# Fitting a nanobody to a thioredoxin-like protein

The target, a thioredoxin-like protein from Haliotis: MRVLDTKAEFDQILAGSPGKLIVVDFYATWCGPCVKIAPILKSLSEKYFQVMFFKVDVDNNSETSKACCISCMPTFKFYKNGQEVDKLEGADEEALEDKIRSNMK

The starting binder, a nanobody: QVQLVESGGGLVQPRGSLRLSCAASGFTSEPYYESWYRQAPGKEREMVSTINVEDGVGNYSDSVKGRFTISRDNAKNTVYLHMNSLKPEDTAVYYCNALFAGEDPWGQGTQVTVSS

Predicted complex (target, then binder):
């Protein structure tokens, strides 16, 4: 799953993906819940292969995490047509899948 | 500007095979995902396969799983769709799509026709 290293790259992904659901996992390597949900997120990315998944390391890409106002990890943000359409704070596997489904349409 | 060009479509007998190619040019970086879509007459366009360029893992719709294989030649920036055990319901225009940083180009499509 691709890690977006800069804010420029993050902005370009959002701008360049019309009609697709983009899910971004904001995580930290020291975040226990982030590590635990990572294999679940990978499985969801294979199940919902129509959805594009990315990650942002809040420490290595602090400009992006700051611009997105990330206050807890993991935070999952959902984008369509360059706009945030949903958010999930915390490592809730069932809620994550439910939000992927509802935002896919 | 990135351009995608599909090739390899044609008329094939049932249970036959085809290989579609999608060559990319004009890019500054590799894409994140490459996908094959198809659109049959009177139907909505559907994604049939995608490949994650980072790890080379392909995924497939239920209708093509086990019959189609997606692969990528990273050196040539070309993605392939190997289609086996073709059925009349596979008849469609097949489109290549890729997600690049800043753009999401589509090819013009290549016709695949499986005779009934």
């Amino acid at each position: 799953m691709r890690v977006l290293d800069t804010k420029a790259e993050f902005d370009q992904i959002l701008a360049g993906s019309p009609g697709k659901l983009i899910v971004v996992d904001f995580y930290a390597t020291w975040c226990g819940p982030c590590v635990k949900i990572a294999p679940i997120l990978k499985s969801l990315s294979e199940k919902y292969f129509q959805v594009m998944f990315f990650k942002v390391d809040v420490d290595n890409n602090s400009e992006t995490s700051k611009a997105c106002c990330i206050s807890c990890m993991p935070t999952f943000k959902f984008y369509k047509n360059g706009q945030e359409v949903d958010k999930l704070e915390g490592a809730d596997e069932e809620a994550l899948e439910d939000k992927i489904r509802s935002n896919m349409k | 500007q990135v351009q995608l060009v599909e090739s390899g479509g044609g008329l094939v007998q049932p249970r036959g095979s085809l290989r579609l190619s999608c060559a990319a040019s004009g890019f500054t970086s590799e894409p994140y995902y490459e996908s094959w879509y198809r659109q049959a007459p009177g139907k909505e366009r559907e994604m049939v396969s995608t490949i994650n360029v980072e790890d080379g893992v392909g995924n497939y719709s239920d209708s093509v799983k086990g019959r189609f294989t997606i692969s990528r030649d990273n050196a040539k920036n070309t993605v392939y769709l190997h289609m086996n055990s073709l059925k009349p319901e596979d008849t469609a225009v097949y489109y290549c799509n890729a997600l690049f940083a800043g753009e999401d180009p589509w090819g013009q499509g290549t016709q695949v026709t499986v005779s009934s």

The site spans the target's N-terminus (M1, R2), a helix and adjoining loop (E9 to K20), a strand (M52 to F54) and nearby F49. The binder meets it with all three CDR loops and some framework. Numbering is sequential along each chain, with no antibody scheme applied.

All structures and binding outcomes here are computed, and none has been checked by experiment. Each variant is built on and compared with the current lead, initially the starting binder.

## 1. Y33S and N97R

Problem: Could Y33S with N97R give the binder a tighter predicted hold?

Solution: No, a far looser one. In the lead, CDR1's Y33 rests against target M52 and hydrogen-bonds to target F53's backbone, while CDR3's N97 hydrogen-bonds to target K20. The variant finds no reliable pose. Serine may be too short, or arginine may repel the lysine.

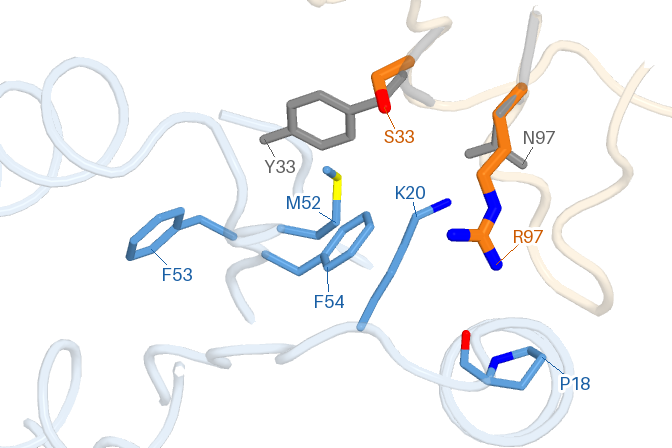
Y33S and N97R laid onto the earlier pose near target K20, M52 and F53, with old side chains gray, new ones orange and target residues blue. These views use one predicted model apiece and draw its polar contacts as dashes; only those that persist from model to model count as bonds in the text.

## 2. Y32F and A101I

Problem: If built, would the Y32F, A101I variant be expected to outbind the current lead?

Solution: Probably not; it would fall short. CDR1's Y32 lies against target R2, E9, I13 and F54 and hydrogen-bonds to E9. Phenylalanine loses E9 but keeps the rest. In CDR3, I101 retains alanine's contact with target Q12 and adds E9. The missing hydroxyl is a plausible cause, though neither change is isolated.

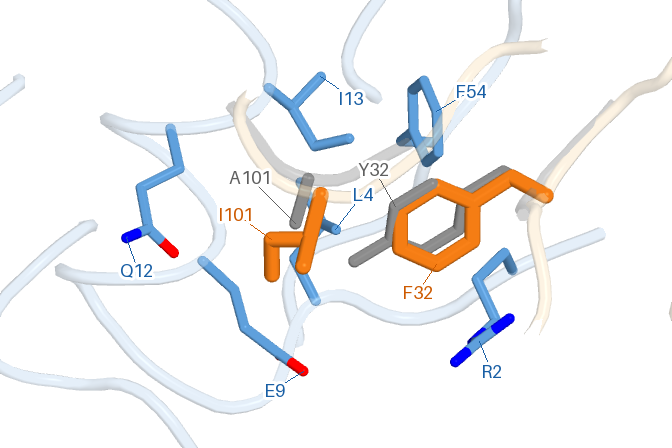
Y32F and A101I beside target R2, E9, Q12, I13 and F54.

## 3. Y33I

Problem: What is the predicted binding consequence of Y33I?

Solution: Decline, and a steep one. No convincing pose emerges. Isoleucine is hydrophobic, but it probably cannot both cover target M52 and replace tyrosine's hydrogen bond to target F53.

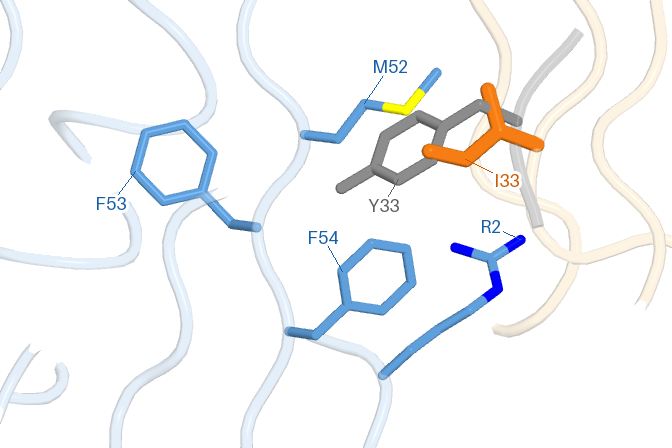
Y33I near target M52, F53 and F54.

## 4. T50V and E54F

Problem: Do T50V and E54F together tend to improve or spoil modelled binding?

Solution: They tend to improve it, and this variant becomes the current lead. Both sit in CDR2. V50 touches target F49 as threonine did, offering the ring a methyl instead of a hydroxyl. Binder position 54 trades hydrogen bonds to the backbone of target M1 and R2 for packing against them.

Elsewhere, binder Y33 gains contact with target F54, and binder D104 loses its backbone bond to target G16. Better nonpolar contact may explain the gain, but neither change can be credited alone.

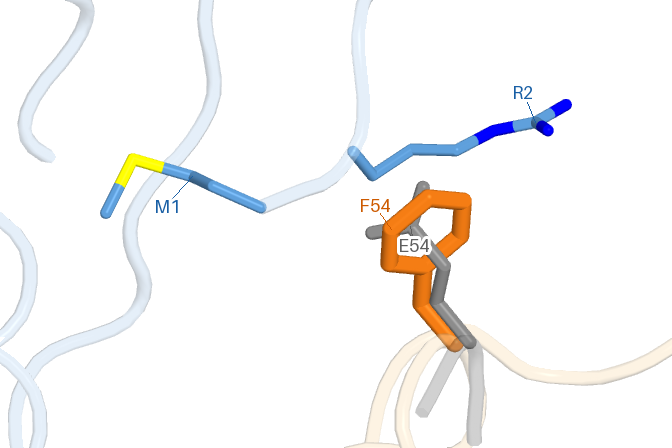
E54F beside target M1 and R2.

## 5. F54V

Problem: Could the binder change F54V tighten the predicted grip?

Solution: No, it loosens it. Valine still meets target R2 but loses M1, suggesting that the larger ring is useful for spanning both.

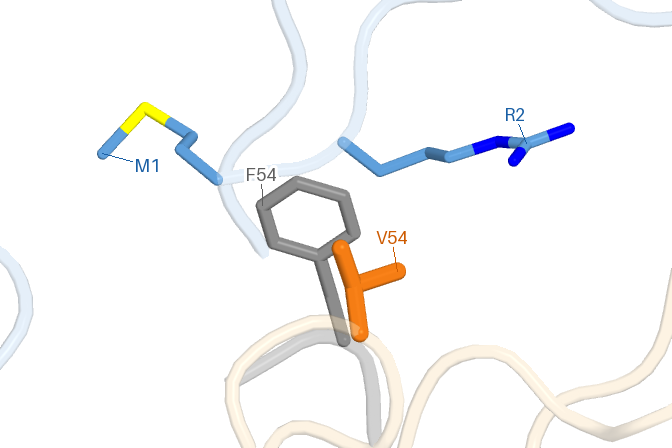
Binder F54V beside target M1 and R2.

## 6. V50I

Problem: Would a V50I variant be predicted to bind better than the current lead?

Solution: Probably not; it falls behind. Isoleucine keeps valine's contact with target F49 and adds M52. The contacts alone do not explain the decline.

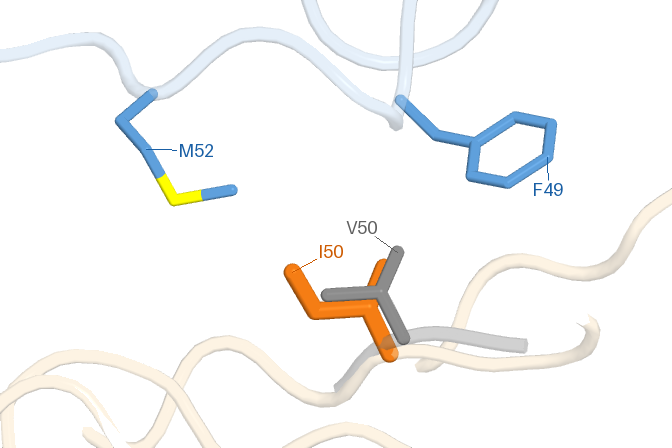
V50I next to target F49 and M52.

## 7. D104S

Problem: What verdict sums up the computed effect of D104S on binding?

Solution: Improvement. CDR3's D104 forms a salt bridge with target K20. Serine gives that up, but restores the backbone-to-backbone bond with target G16 and bonds to that backbone through its side chain too. A small hydroxyl seems to suit this loop better than a charge. The current lead now carries T50V, E54F and D104S.

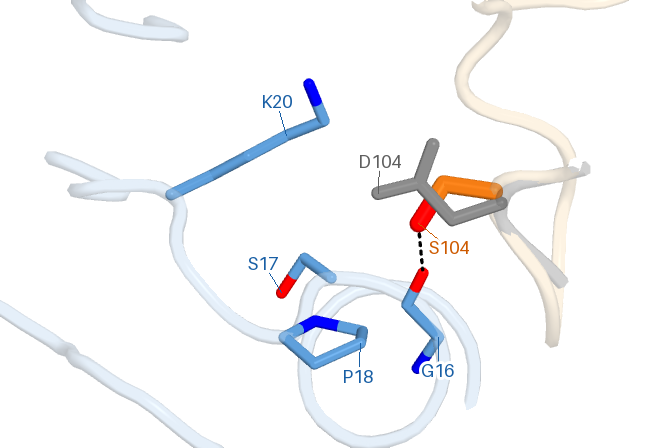
D104S by target G16, S17, P18 and K20.

## 8. G102D

Problem: Is G102D predicted to help or harm binding?

Solution: It harms it badly. CDR3's G102 makes a backbone-to-backbone hydrogen bond with target Q12, and with aspartate there is no dependable pose. The loop may need glycine's flexibility or tiny size to approach the helix.

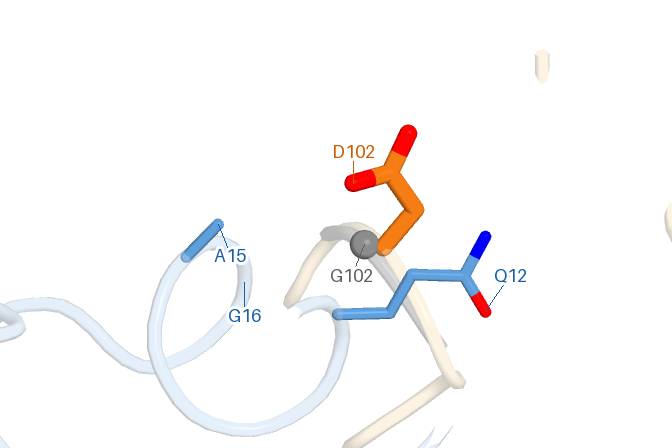
G102D near target Q12, A15 and G16.

## 9. Y32M and Y33F

Problem: Could Y32M with Y33F strengthen the modelled hold?

Solution: No, it is far weaker. The binder settles into a different pose. M32 keeps only target F54 of the tyrosine's partners. F33 loses the bond to target F53 and lies against target Q12, I13, G16 and M52. Removing both hydroxyls may take away what positions CDR1.

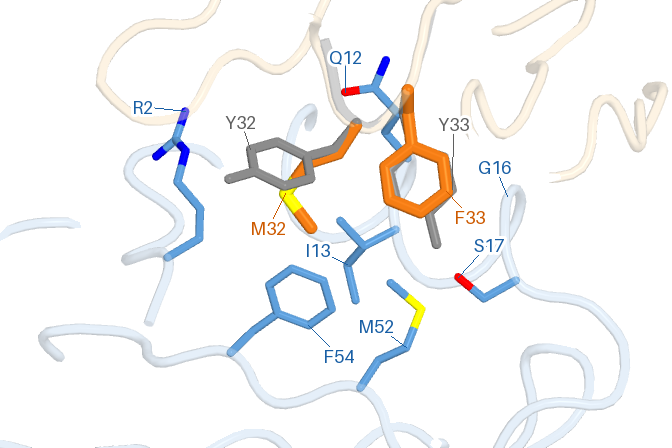
Y32M and Y33F, with the old binder laid onto the new pose, near target Q12, I13, M52 and F54.

## 10. S104A

Problem: Would an S104A variant be expected to beat the current lead at binding?

Solution: Probably not; it would trail far behind. Alanine only grazes target G16 and P18, and both bonds to G16 vanish. Binder Y37 gains a hydrogen bond to target K20, while binder N59 loses contact with target E46. Serine's hydroxyl appears to hold this stretch of CDR3 in place.

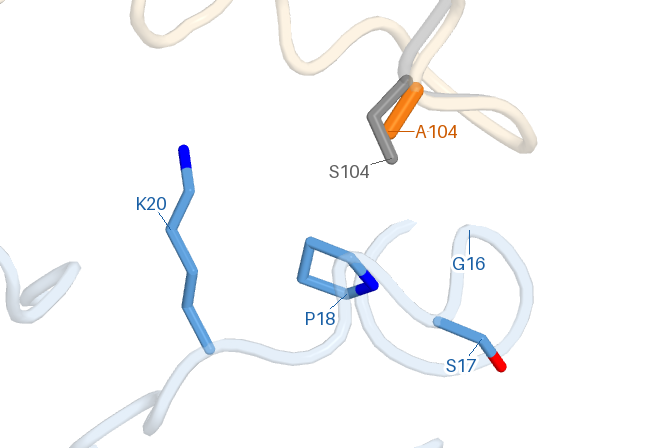
S104A by target G16 and P18.

## 11. Y32W

Problem: How does predicted binding respond to Y32W?

Solution: Decline, by a wide margin. No trustworthy pose is found. Tryptophan is aromatic and can donate a hydrogen bond, but its bulkier ring probably fits poorly in tyrosine's place among target R2, E9, I13 and F54.

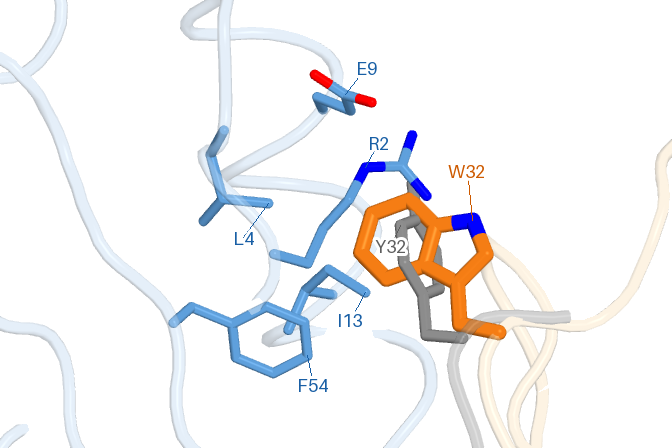
Y32W among target R2, E9, I13 and F54.

## 12. Y33I

Problem: On the current lead, does Y33I tend to improve or spoil computed binding?

Solution: It tends to spoil it severely. Here Y33 covers target M52 and F54 and bonds to F53's backbone. Isoleucine again leaves the pose unresolved, so the changes carried forward do not make this tyrosine dispensable.

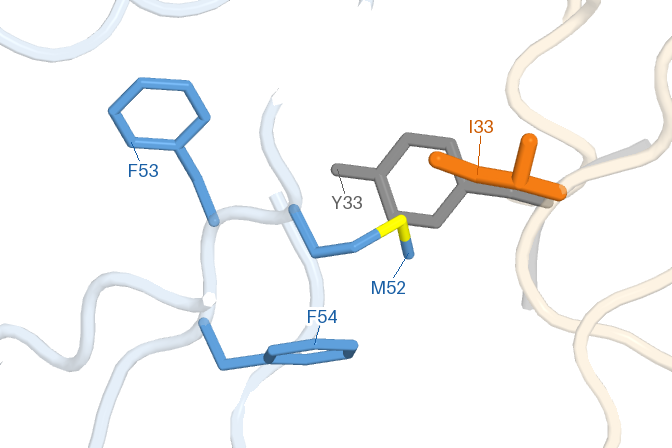
Y33I against target M52, F53 and F54.

## 13. L99I

Problem: Could L99I give a firmer predicted hold?

Solution: No, a looser one. CDR3's L99 nestles against target S17, M52 and F54, whereas isoleucine touches only target K20. Binder F54 also loses target M1. The two side chains are the same size, so where they branch likely matters.

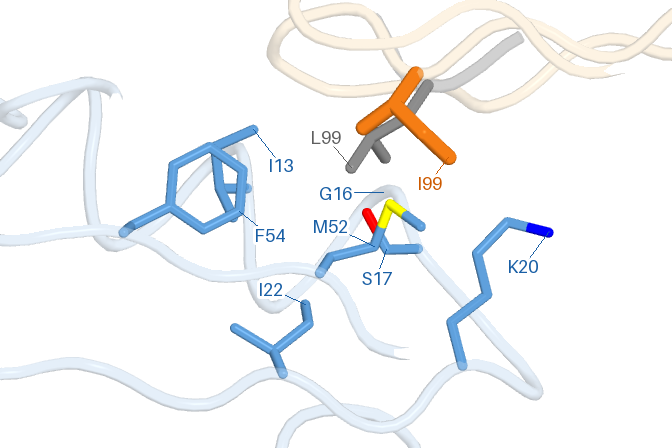
L99I near target S17, K20, M52 and F54.

## 14. Y32R and D55V

Problem: If made, would the Y32R, D55V variant be expected to bind better than the current lead?

Solution: Probably not; it would fall far short. It yields no credible pose. Arginine replaces a well-packed ring and could bring positive charge close to target R2. CDR2's D55 only brushes target M1 and K42, so Y32R is the likelier cause, though that is an inference.

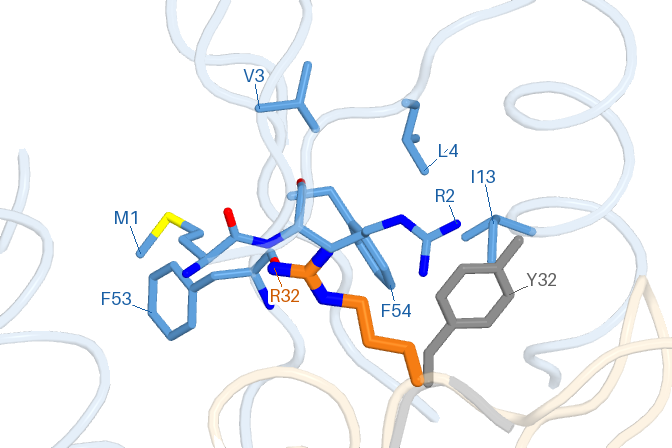
Y32R laid onto the earlier pose near target R2, I13 and F54.

## 15. S104T

Problem: Which verdict describes the modelled binding effect of S104T?

Solution: Decline. Threonine keeps the side-chain bond to target G16 but loses the backbone-to-backbone one, and binder N59 loses target E46. The extra methyl may nudge the loop out of line.

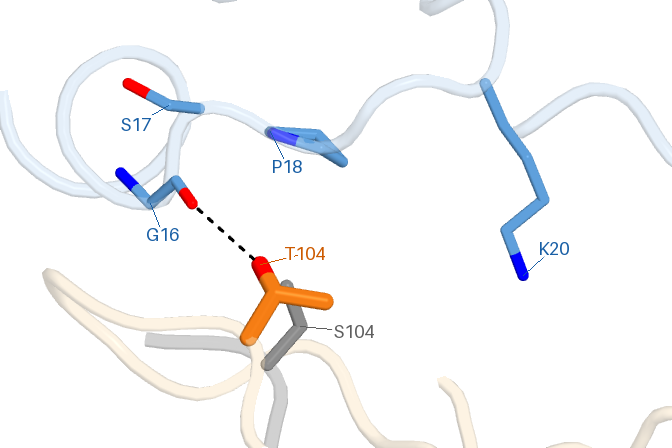
S104T by target G16, S17 and P18.

## 16. Y33H and G102S

Problem: Are Y33H and G102S together predicted to improve or spoil binding?

Solution: They spoil it heavily. The variant has no reliable pose. Histidine may not match tyrosine's reach along the target's M52 to F54 strand, and serine may disturb glycine's backbone bond to target Q12. Either could be responsible.

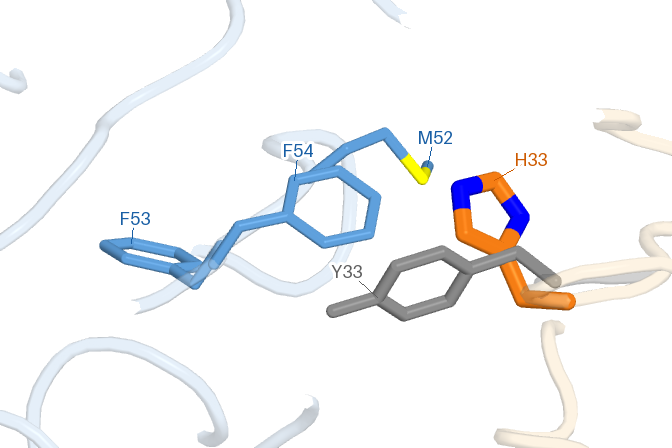
Y33H laid onto the earlier pose near target M52, F53 and F54.

## 17. Y32G and E103D

Problem: Could Y32G with E103D tighten the computed grip?

Solution: No, it is much looser. The pose changes, with G32 only skimming target G82 and Q83, outside the original site. CDR3's E103 had little contact beyond a light touch on target G16, and D103 has no consistent partner. Losing the tyrosine is the more plausible cause.

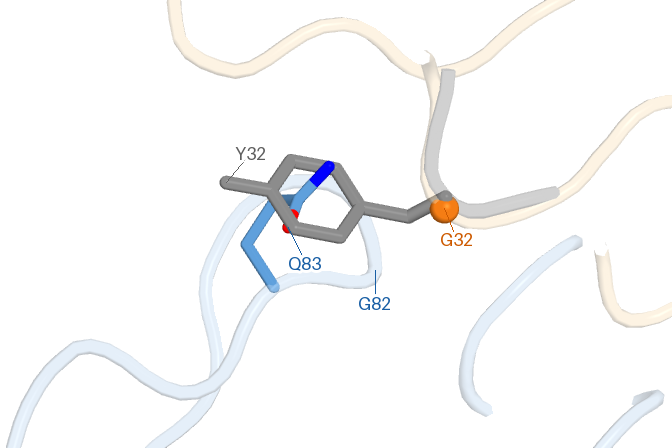
Y32G near target G82 and Q83, with the old binder laid onto the new pose.

## 18. G102R

Problem: Would a G102R variant be predicted to outbind the current lead?

Solution: Probably not; it would lag far behind. Arginine leans on target Q12 but loses glycine's backbone bond to it. Binder S104 also loses its side-chain bond to target G16, although binder Y37 gains one to target K20. A side chain here seems to unsettle the loop.

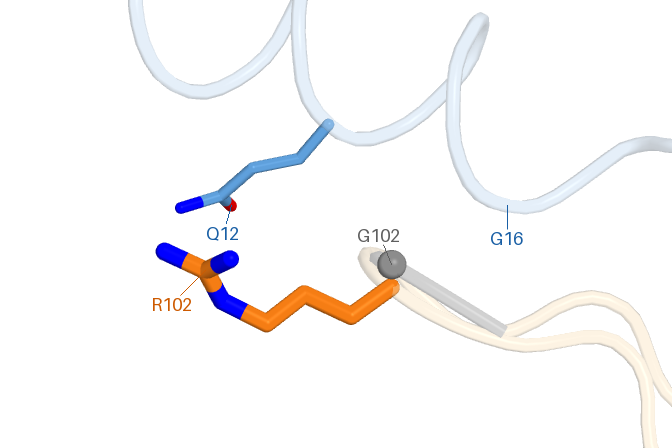
G102R beside target Q12 and G16.

## What this target wants

The best design carries T50V, E54F and D104S. Its interface is modelled with confidence, and it is predicted to bind far better than the starting binder.

Its sequence: QVQLVESGGGLVQPRGSLRLSCAASGFTSEPYYESWYRQAPGKEREMVSVINVFDGVGNYSDSVKGRFTISRDNAKNTVYLHMNSLKPEDTAVYYCNALFAGESPWGQGTQVTVSS

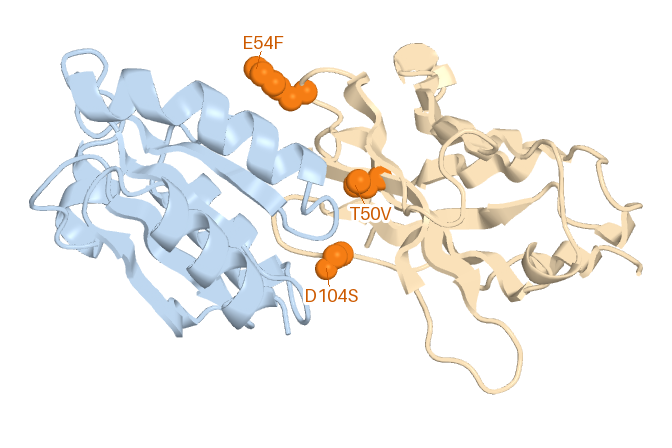
The final complex, with the target pale blue, the binder pale orange and the changed side chains as orange spheres.

In CDR1, the predictions favor tyrosine at both 32 and 33. Each combines ring packing with a hydrogen bond, Y32 to target E9 and Y33 to target F53's backbone. Every variant replacing either does worse, although only Y32W and Y33I are tried alone.

In CDR2, they favor valine at 50 against target F49, and phenylalanine at 54 across target M1 and R2. Binder M47, N59 and S61 also surround target F49, but are never varied.

In CDR3, they favor leucine at 99 against target M52 and F54, glycine at 102 for the backbone bond to target Q12, and serine at 104 for its bonds to target G16. Binder N97 and A101 add contacts with target K20 and Q12, respectively.

The predictions argue against replacing the tyrosines, adding a side chain at 102, shrinking binder F54 to valine, or placing isoleucine at 50 or 99. At 104, serine beats aspartate, alanine and threonine, suggesting that a snug fit to the target's backbone is worth more here than a salt bridge.